The target is limonene-1,2-epoxide hydrolase from Alphaproteobacteria: MTREQTPEGVVRAFIAAWCGPDLDQVCAMLGQDVIYHNIPMDPLVGKGAVEAYLRAAGPFEDSDWELLHIAANGEHVLTERIDRMVKGGKPIALPLMGIFRVSGGLICEWRDYFDLAMYRSQMA

The starting binder is a nanobody (VHH): QLQLVESGGGLVQAGGSLRLSCTASGSTYGMGWFRQGPGKEREFVAVIYVGDGSTYYVDSVKGRFTISRDNAKNTLYLQMNSLKSEDTAVYYCAAIEASDSLELYWGKGTRVTVSS

In silico complex, binder last:
Amino acid sequence: MTREQTPEGVVRAFIAAWCGPDLDQVCAMLGQDVIYHNIPMDPLVGKGAVEAYLRAAGPFEDSDWELLHIAANGEHVLTERIDRMVKGGKPIALPLMGIFRVSGGLICEWRDYFDLAMYRSQMA
Amino acid sequence: QLQLVESGGGLVQAGGSLRLSCTASGSTYGMGWFRQGPGKEREFVAVIYVGDGSTYYVDSVKGRFTISRDNAKNTLYLQMNSLKSEDTAVYYCAAIEASDSLELYWGKGTRVTVSS
Repeated sequence: MTREQTPEGVVRAFIAAWCGPDLDQVCAMLGQDVIYHNIPMDPLVGKGAVEAYLRAAGPFEDSDWELLHIAANGEHVLTERIDRMVKGGKPIALPLMGIFRVSGGLICEWRDYFDLAMYRSQMA
Repeated sequence: QLQLVESGGGLVQAGGSLRLSCTASGSTYGMGWFRQGPGKEREFVAVIYVGDGSTYYVDSVKGRFTISRDNAKNTLYLQMNSLKSEDTAVYYCAAIEASDSLELYWGKGTRVTVSS
């Protein structure tokens, strides 16, 4: 077996693809019916919409999602991260909790919980 | 709210050219073109990043389409050459606002029809 098949392994590979960055691989790992939800915002539904957002928003320079904790429960994978990146010359370090649902080796749900005011203050 | 207004769509014969424009009402980080053909999902075409000017294209348009931006006018362009019938779609401008990268804004779209 040439790739990780567990939900946790898929999420670790997804984070690695993001941090490469390898947006083609990131998008290839999304299920057709994926729901991507940054909780302070409206959710994005479907691979087409999610890909559109990810490509318009990235690639971020020096992306380094620091994975603090990870735990799997069935198809669901919970992560505590500090998502580090540089955007417009500004260093961002955003603590967050995320949950993924992996089905058939693909990301089908992706929800990130974070403090919107903290994010916006670093972008100011 | 970021406002995006596209123009330049139309009817063109295969092998022809069109130039699409999209004017943004404010500063953007990334701007791109997406398209939705009949009965299909919206798909990525090309993107340009304001900071370093990097561009990326879907494979099917490489060498035929060129994305560019006039930063002074907040205007995004898509030069489409050697058009094929499979390029027929509504073309949407999309952008991430420079002050907030959490929300994608869309234009209303401009129709491109490539006839044989």

The site centres on a target helix carrying Ala52, Tyr53, Arg55, Ala56 and Ala57, followed by a loop from Gly58 to Glu61. Met41, Lys87 and a second helix bearing Tyr119, Arg120 and Met123 lie nearby.

All structures here are predicted, and each verdict on binding is computed from the modelled interface rather than measured. Every round changes the reference, meaning the best design so far, and is compared with it. Residues are numbered sequentially along each chain, without an antibody numbering scheme.

## Round 1: Y56I

The binder's Tyr56, at the edge of CDR2, rests against the target's Pro59. With isoleucine in its place, the design ranks worse. Ile56 makes no lasting contact with the target, probably because the shorter, branched side chain lacks the reach of the aromatic ring.

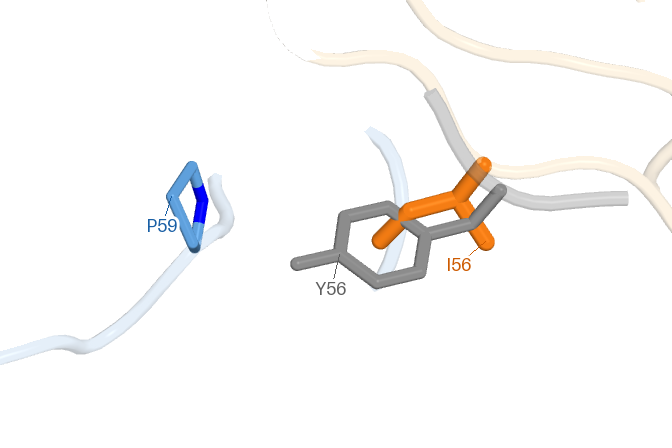
Y56I beside target Pro59, with the old side chain in gray, the new one in orange and the target in blue. Dashes in these pictures mark polar contacts in a single prediction; only those that persist from model to model count as bonds in the text.

## Round 2: D100N

In CDR3, Asp100 lies against the target's Arg120 and forms a salt bridge with it. The asparagine variant ranks worse. Asn100 only grazes Arg120, and since the two side chains are nearly the same size, the missing negative charge is the likely cause.

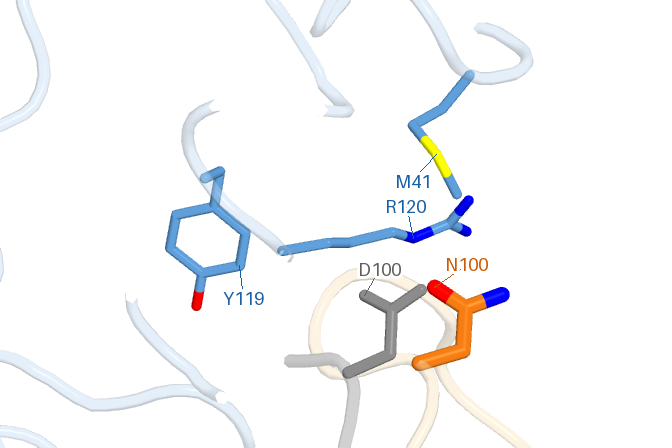
D100N with target Met41, Tyr119 and Arg120.

## Round 3: Y29L

Tyr29, in CDR1, leans on the target's Lys87. Swapping it for leucine leaves the ranking about the same, so tyrosine stays. Leu29 has only glancing contact with target Ala56 and Lys87, which suggests that the ring's packing contributes little in this design.

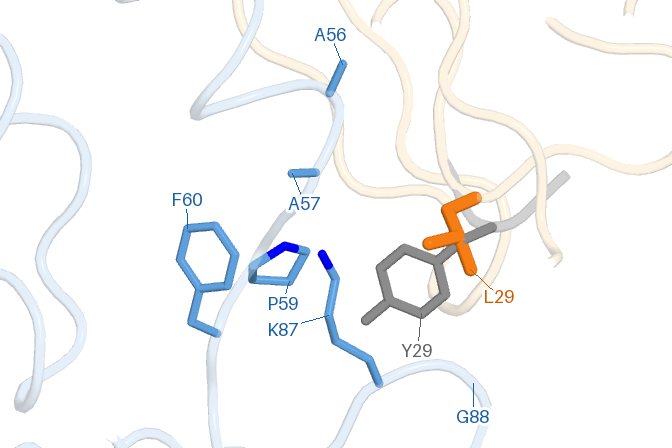
Y29L with target residues including Ala56, Phe60 and Lys87.

## Round 4: I96K/S101L

Two CDR3 positions change together. Ile96 sits on the target's Tyr53, Ala56 and Ala57, while Ser101 just brushes Tyr53, Lys87, Tyr119 and Met123. The pair ranks better and becomes the reference.

Lys96 covers the same three residues as isoleucine, presumably with its hydrocarbon stem. Leu101 presses against target Lys87, and its backbone hydrogen-bonds to Tyr119. Elsewhere, binder Glu41 gains a hydrogen bond to target Gln32, and the backbone of binder Ala98 gains one to Lys87. The loop seems better seated, though neither substitution can be credited alone.

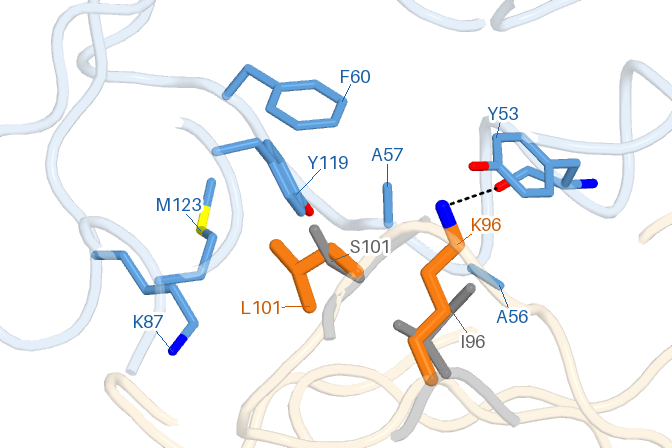
I96K/S101L with target residues including Tyr53, Ala56, Lys87 and Tyr119.

## Round 5: L102F

Leu102, in CDR3, nestles among the target's Met41, Phe114 and Tyr119, and its backbone hydrogen-bonds to Tyr53. Phenylalanine here ranks far worse. The prediction no longer places the nanobody reliably, so there are no new contacts to read. One possibility is that a rigid ring fits this hydrophobic patch less well than leucine does.

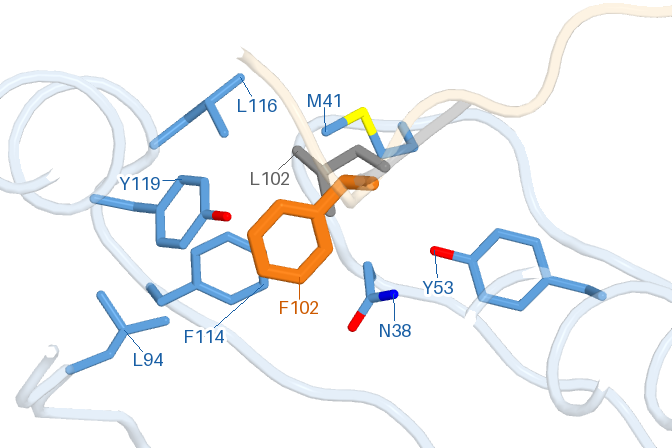
L102F with target residues including Met41, Tyr53, Phe114 and Tyr119.

## Round 6: G30S

Gly30, in CDR1, makes only faint contact with the target's Ala56. Serine ranks better and is carried forward. Ser30 hydrogen-bonds to the backbone of Ala56, while binder Tyr49 loses its bond to the backbone of target Gly58. A small hydroxyl group probably suits this spot because backbone groups near the end of a helix often lack partners.

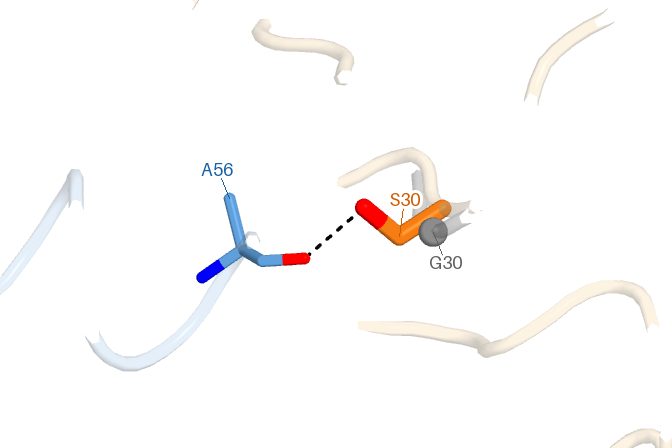
G30S next to target Ala56.

## Round 7: Y49F/L101K

Tyr49, in CDR2, hydrogen-bonds to the backbone of target Arg55 and covers Gly58 and Pro59. Leu101 now touches target Phe60 and Lys87, with backbone hydrogen bonds to Tyr53 and Tyr119. Changing both gives a design that ranks far worse.

Phe49 lies along target Ala56 through Pro59 but has no hydroxyl to bond with. Lys101 hardly engages the target, and binder Ala98 loses its bond to Lys87. Repulsion between the new lysine and target Lys87 is plausible, although this round cannot separate the two substitutions.

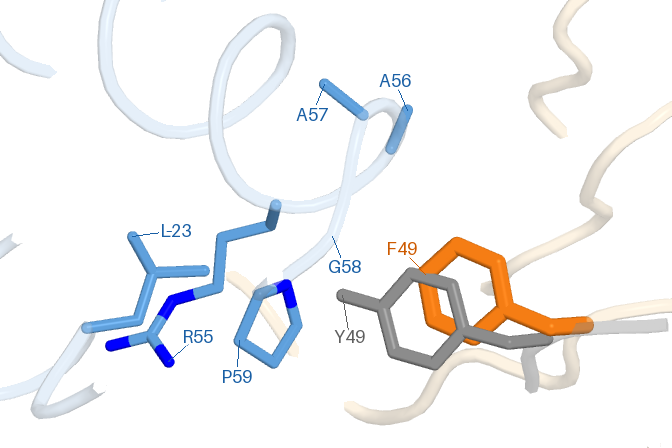
Y49F with target residues including Arg55, Gly58 and Pro59.

## Round 8: S54K

Ser54 sits in CDR2 and has no consistent contact with the target. The lysine variant ranks about the same and is not kept. Lys54 finds no partner either, as might be expected for a position outside the interface.

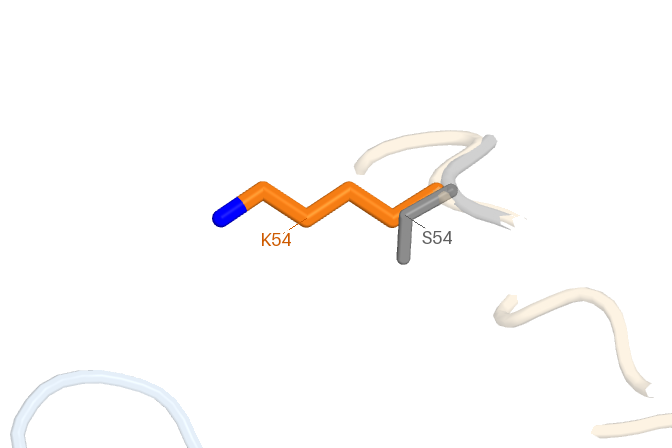
S54K, with no target residue close enough to be drawn.

## Round 9: L101W

Tryptophan replaces Leu101, whose side chain lies against the target's Phe60 and Lys87. The result ranks worse. Trp101 reaches target Ala57, Met85, Lys87, Tyr119 and Met123, and hydrogen-bonds to Tyr119, so the contacts alone do not explain the drop. The bulky ring may be awkward for the loop to accommodate.

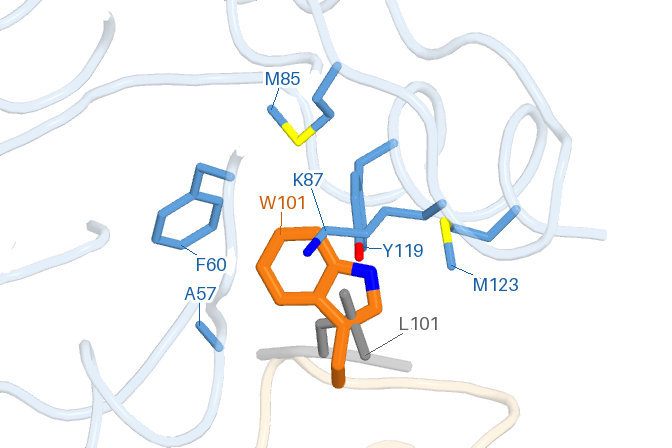
L101W with target residues including Met85, Lys87, Tyr119 and Met123.

## Round 10: L101D

The same leucine, in contact with target Phe60 and Lys87, becomes aspartate. This design ranks better and takes over as the reference.

Asp101 forms a salt bridge with target Lys87 and a hydrogen bond with Tyr119. Binder Tyr29 now touches target Gly58 and bonds to its backbone, and binder Tyr56 trades its contact with Pro59 for a hydrogen bond to Glu61. The binder's Ala98 and Glu103 lose their respective contacts with Lys87 and Met41. Pairing with the lysine's charge appears to be worth more than packing against it.

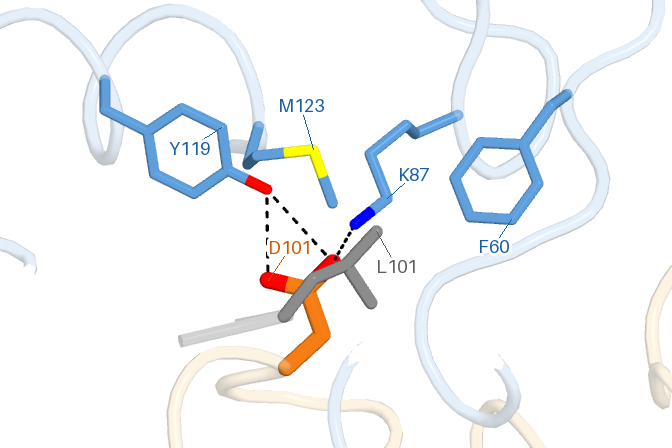
L101D with target Phe60, Lys87, Tyr119 and Met123.

## Round 11: D101I

Isoleucine takes the place of Asp101, the partner of target Lys87 and Tyr119. It ranks worse. Ile101 makes nonpolar contact with target Phe60, Lys87 and Met123, and the contacts of binder Ala98 and Glu103 return. Those gains apparently cannot offset the loss of the salt bridge and of the hydrogen bonds to target Tyr119 and Glu61.

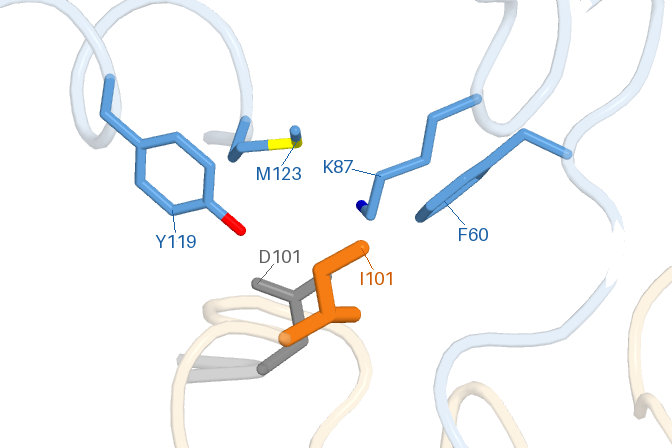
D101I with target Phe60, Lys87, Tyr119 and Met123.

## Round 12: L102W

In the current reference, Leu102 touches the target's Met41 and Tyr119 and keeps its backbone bond to Tyr53. With tryptophan, the design ranks worse.

Trp102 spreads across target Asn38, Met41, Phe114, Leu116 and Tyr119, but the backbone bond is gone. Binder Lys96 also comes off Tyr53, and the hydrogen bonds to target Gln32 and Glu61 disappear. The large ring probably makes room for itself by shifting the rest of the binder, consistent with phenylalanine's poor showing here.

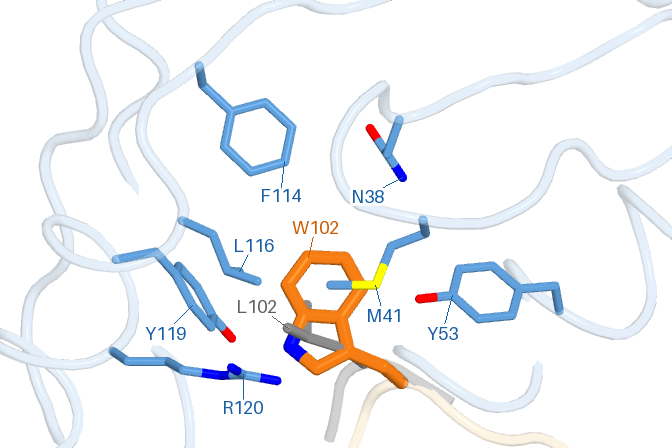
L102W with target residues including Met41, Tyr53, Phe114 and Tyr119.

## Round 13: D100N/L104Y

Asp100 pairs with the target's Arg120, and Leu104, late in CDR3, rests on Ala52 and Tyr53 of the target helix. The double substitution ranks far worse, and no dependable arrangement of the complex emerges. D100N was already unfavorable alone in round 2. Tyrosine may add crowding against the helix, but its share is unknown.

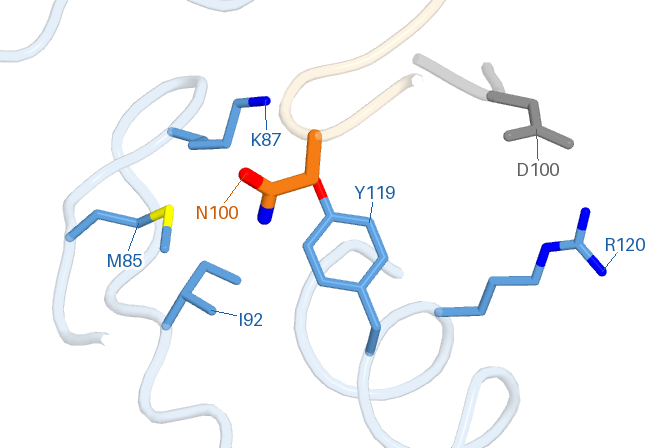
D100N, with the variant laid onto the earlier design's pose, near target residues including Lys87, Tyr119 and Arg120.

## Round 14: Y49F/D52W

Both positions are in CDR2. Tyr49 bonds to the backbone of target Arg55 and lies over Gly58 and Pro59, while Asp52 only skims Pro59. The variant ranks about level with the reference, which stays in place.

Phe49 again runs along target Ala56 through Pro59, and Trp52 reaches Gly88. New packing may balance the lost hydrogen bonding. The result also points toward L101K as the main problem in round 7, though Y49F is not tested alone in either round.

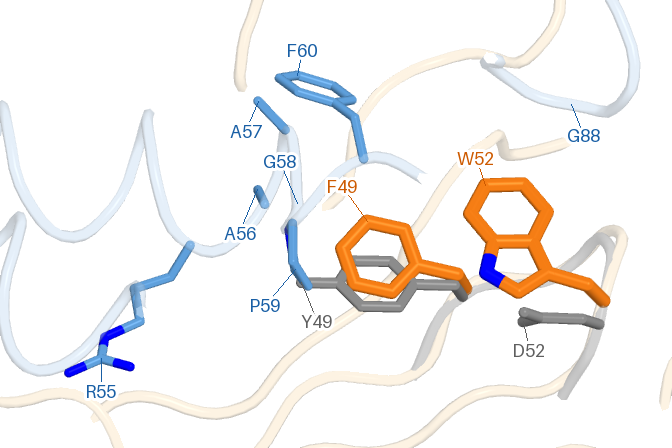
Y49F/D52W with target residues including Arg55, Gly58, Pro59 and Gly88.

## Round 15: V47I

Val47, just ahead of the CDR2 loop, is in marginal contact with the target's Arg55 and Ala56. Isoleucine makes no real difference to the ranking and is not adopted. Its extra carbon brings it against Ala56, but that contact seems too minor to matter.

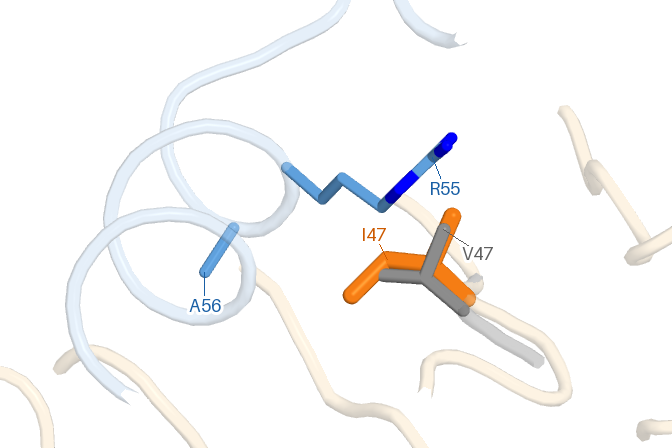
V47I beside target Arg55 and Ala56.

## Round 16: K96W/L104F

Both of these CDR3 residues face the target helix, Lys96 at Tyr53, Ala56 and Ala57, and Leu104 at Ala52 and Tyr53. With aromatic rings at both positions, the design ranks far worse. Its placement on the target is too uncertain to interpret. The alanine-rich helix face probably sits too close to admit the added bulk, though either substitution could be responsible.

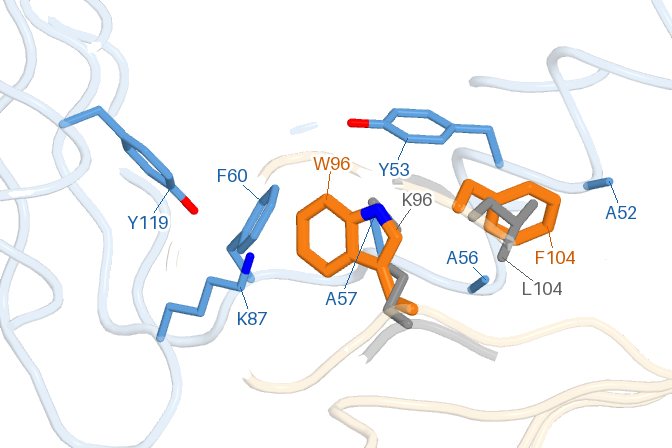
K96W/L104F with target residues including Ala52, Tyr53, Ala56 and Ala57.

## Round 17: S30G/D101G

Ser30 touches target Ala56 and bonds to its backbone, while Asp101 engages Lys87 and Tyr119. Cutting both back to glycine ranks far worse.

Gly30 scarcely reaches Ala56, and Gly101 offers only a backbone hydrogen bond to Lys87. The bonds to target Gly58 and Glu61 are lost too. Binder Lys96 now sits close to the like-charged Lys87, hinting that Asp101 also helps these positive charges coexist. The damage cannot be divided between the two substitutions, but each removes a residue that improved the ranking on its own.

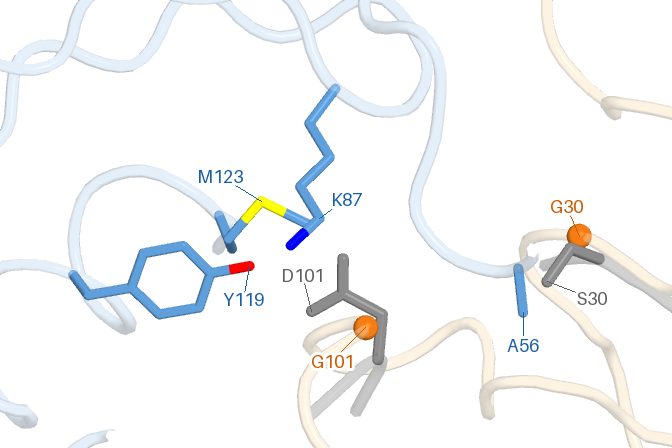
S30G/D101G with target Ala56, Lys87, Tyr119 and Met123.

## What this target wants

The best design is the round 10 reference, which carries G30S/I96K/S101D relative to the starting nanobody. It ranks far better than the start, and its interface is predicted with confidence.

Its sequence is: QLQLVESGGGLVQAGGSLRLSCTASGSTYSMGWFRQGPGKEREFVAVIYVGDGSTYYVDSVKGRFTISRDNAKNTLYLQMNSLKSEDTAVYYCAAKEASDDLELYWGKGTRVTVSS

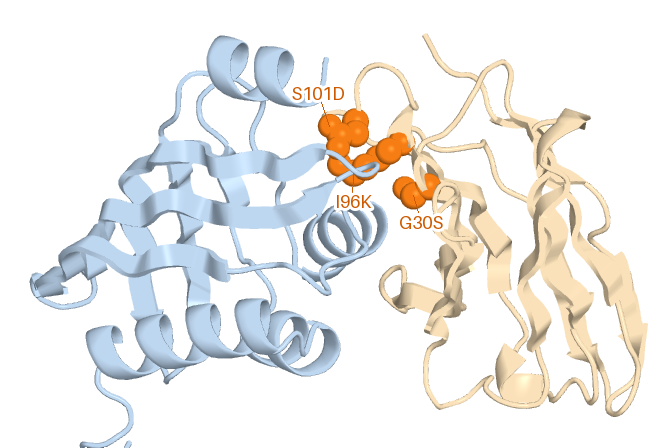
The final complex, with the target in pale blue, the binder in pale orange and the side chains changed by G30S/I96K/S101D as orange spheres.

The predictions favor two neighboring acids in CDR3: Asp100 for the target's Arg120, and Asp101 for its Lys87 and Tyr119. In CDR1 they favor a small hydrogen-bonding side chain, Ser30, to meet the backbone of target Ala56.

Around these polar anchors, the modelled interface prefers non-aromatic side chains of moderate size at three CDR3 positions. Leu102 sits on target Met41 and Tyr119, while Leu104 and Lys96 cover the helix around Tyr53. Binder Tyr56 appears to need its length, and Tyr29 and Tyr49 bond to the target backbone, though the evidence that they are required is weaker. The framework's Phe34, Glu41, Phe44 and Trp106 also make contact, but their preferences are untested. Changes at binder positions 47, 52 and 54 bring no evident gain.

For predicted binding, the things to avoid are removing either acid, putting an aromatic ring at binder position 102, enlarging 96 and 104 together, and probably placing a positive charge at 101. Tryptophan at 101 or 102 touches more of the target yet ranks worse, so the predictions here favor matched charge and a close fit over extra bulk.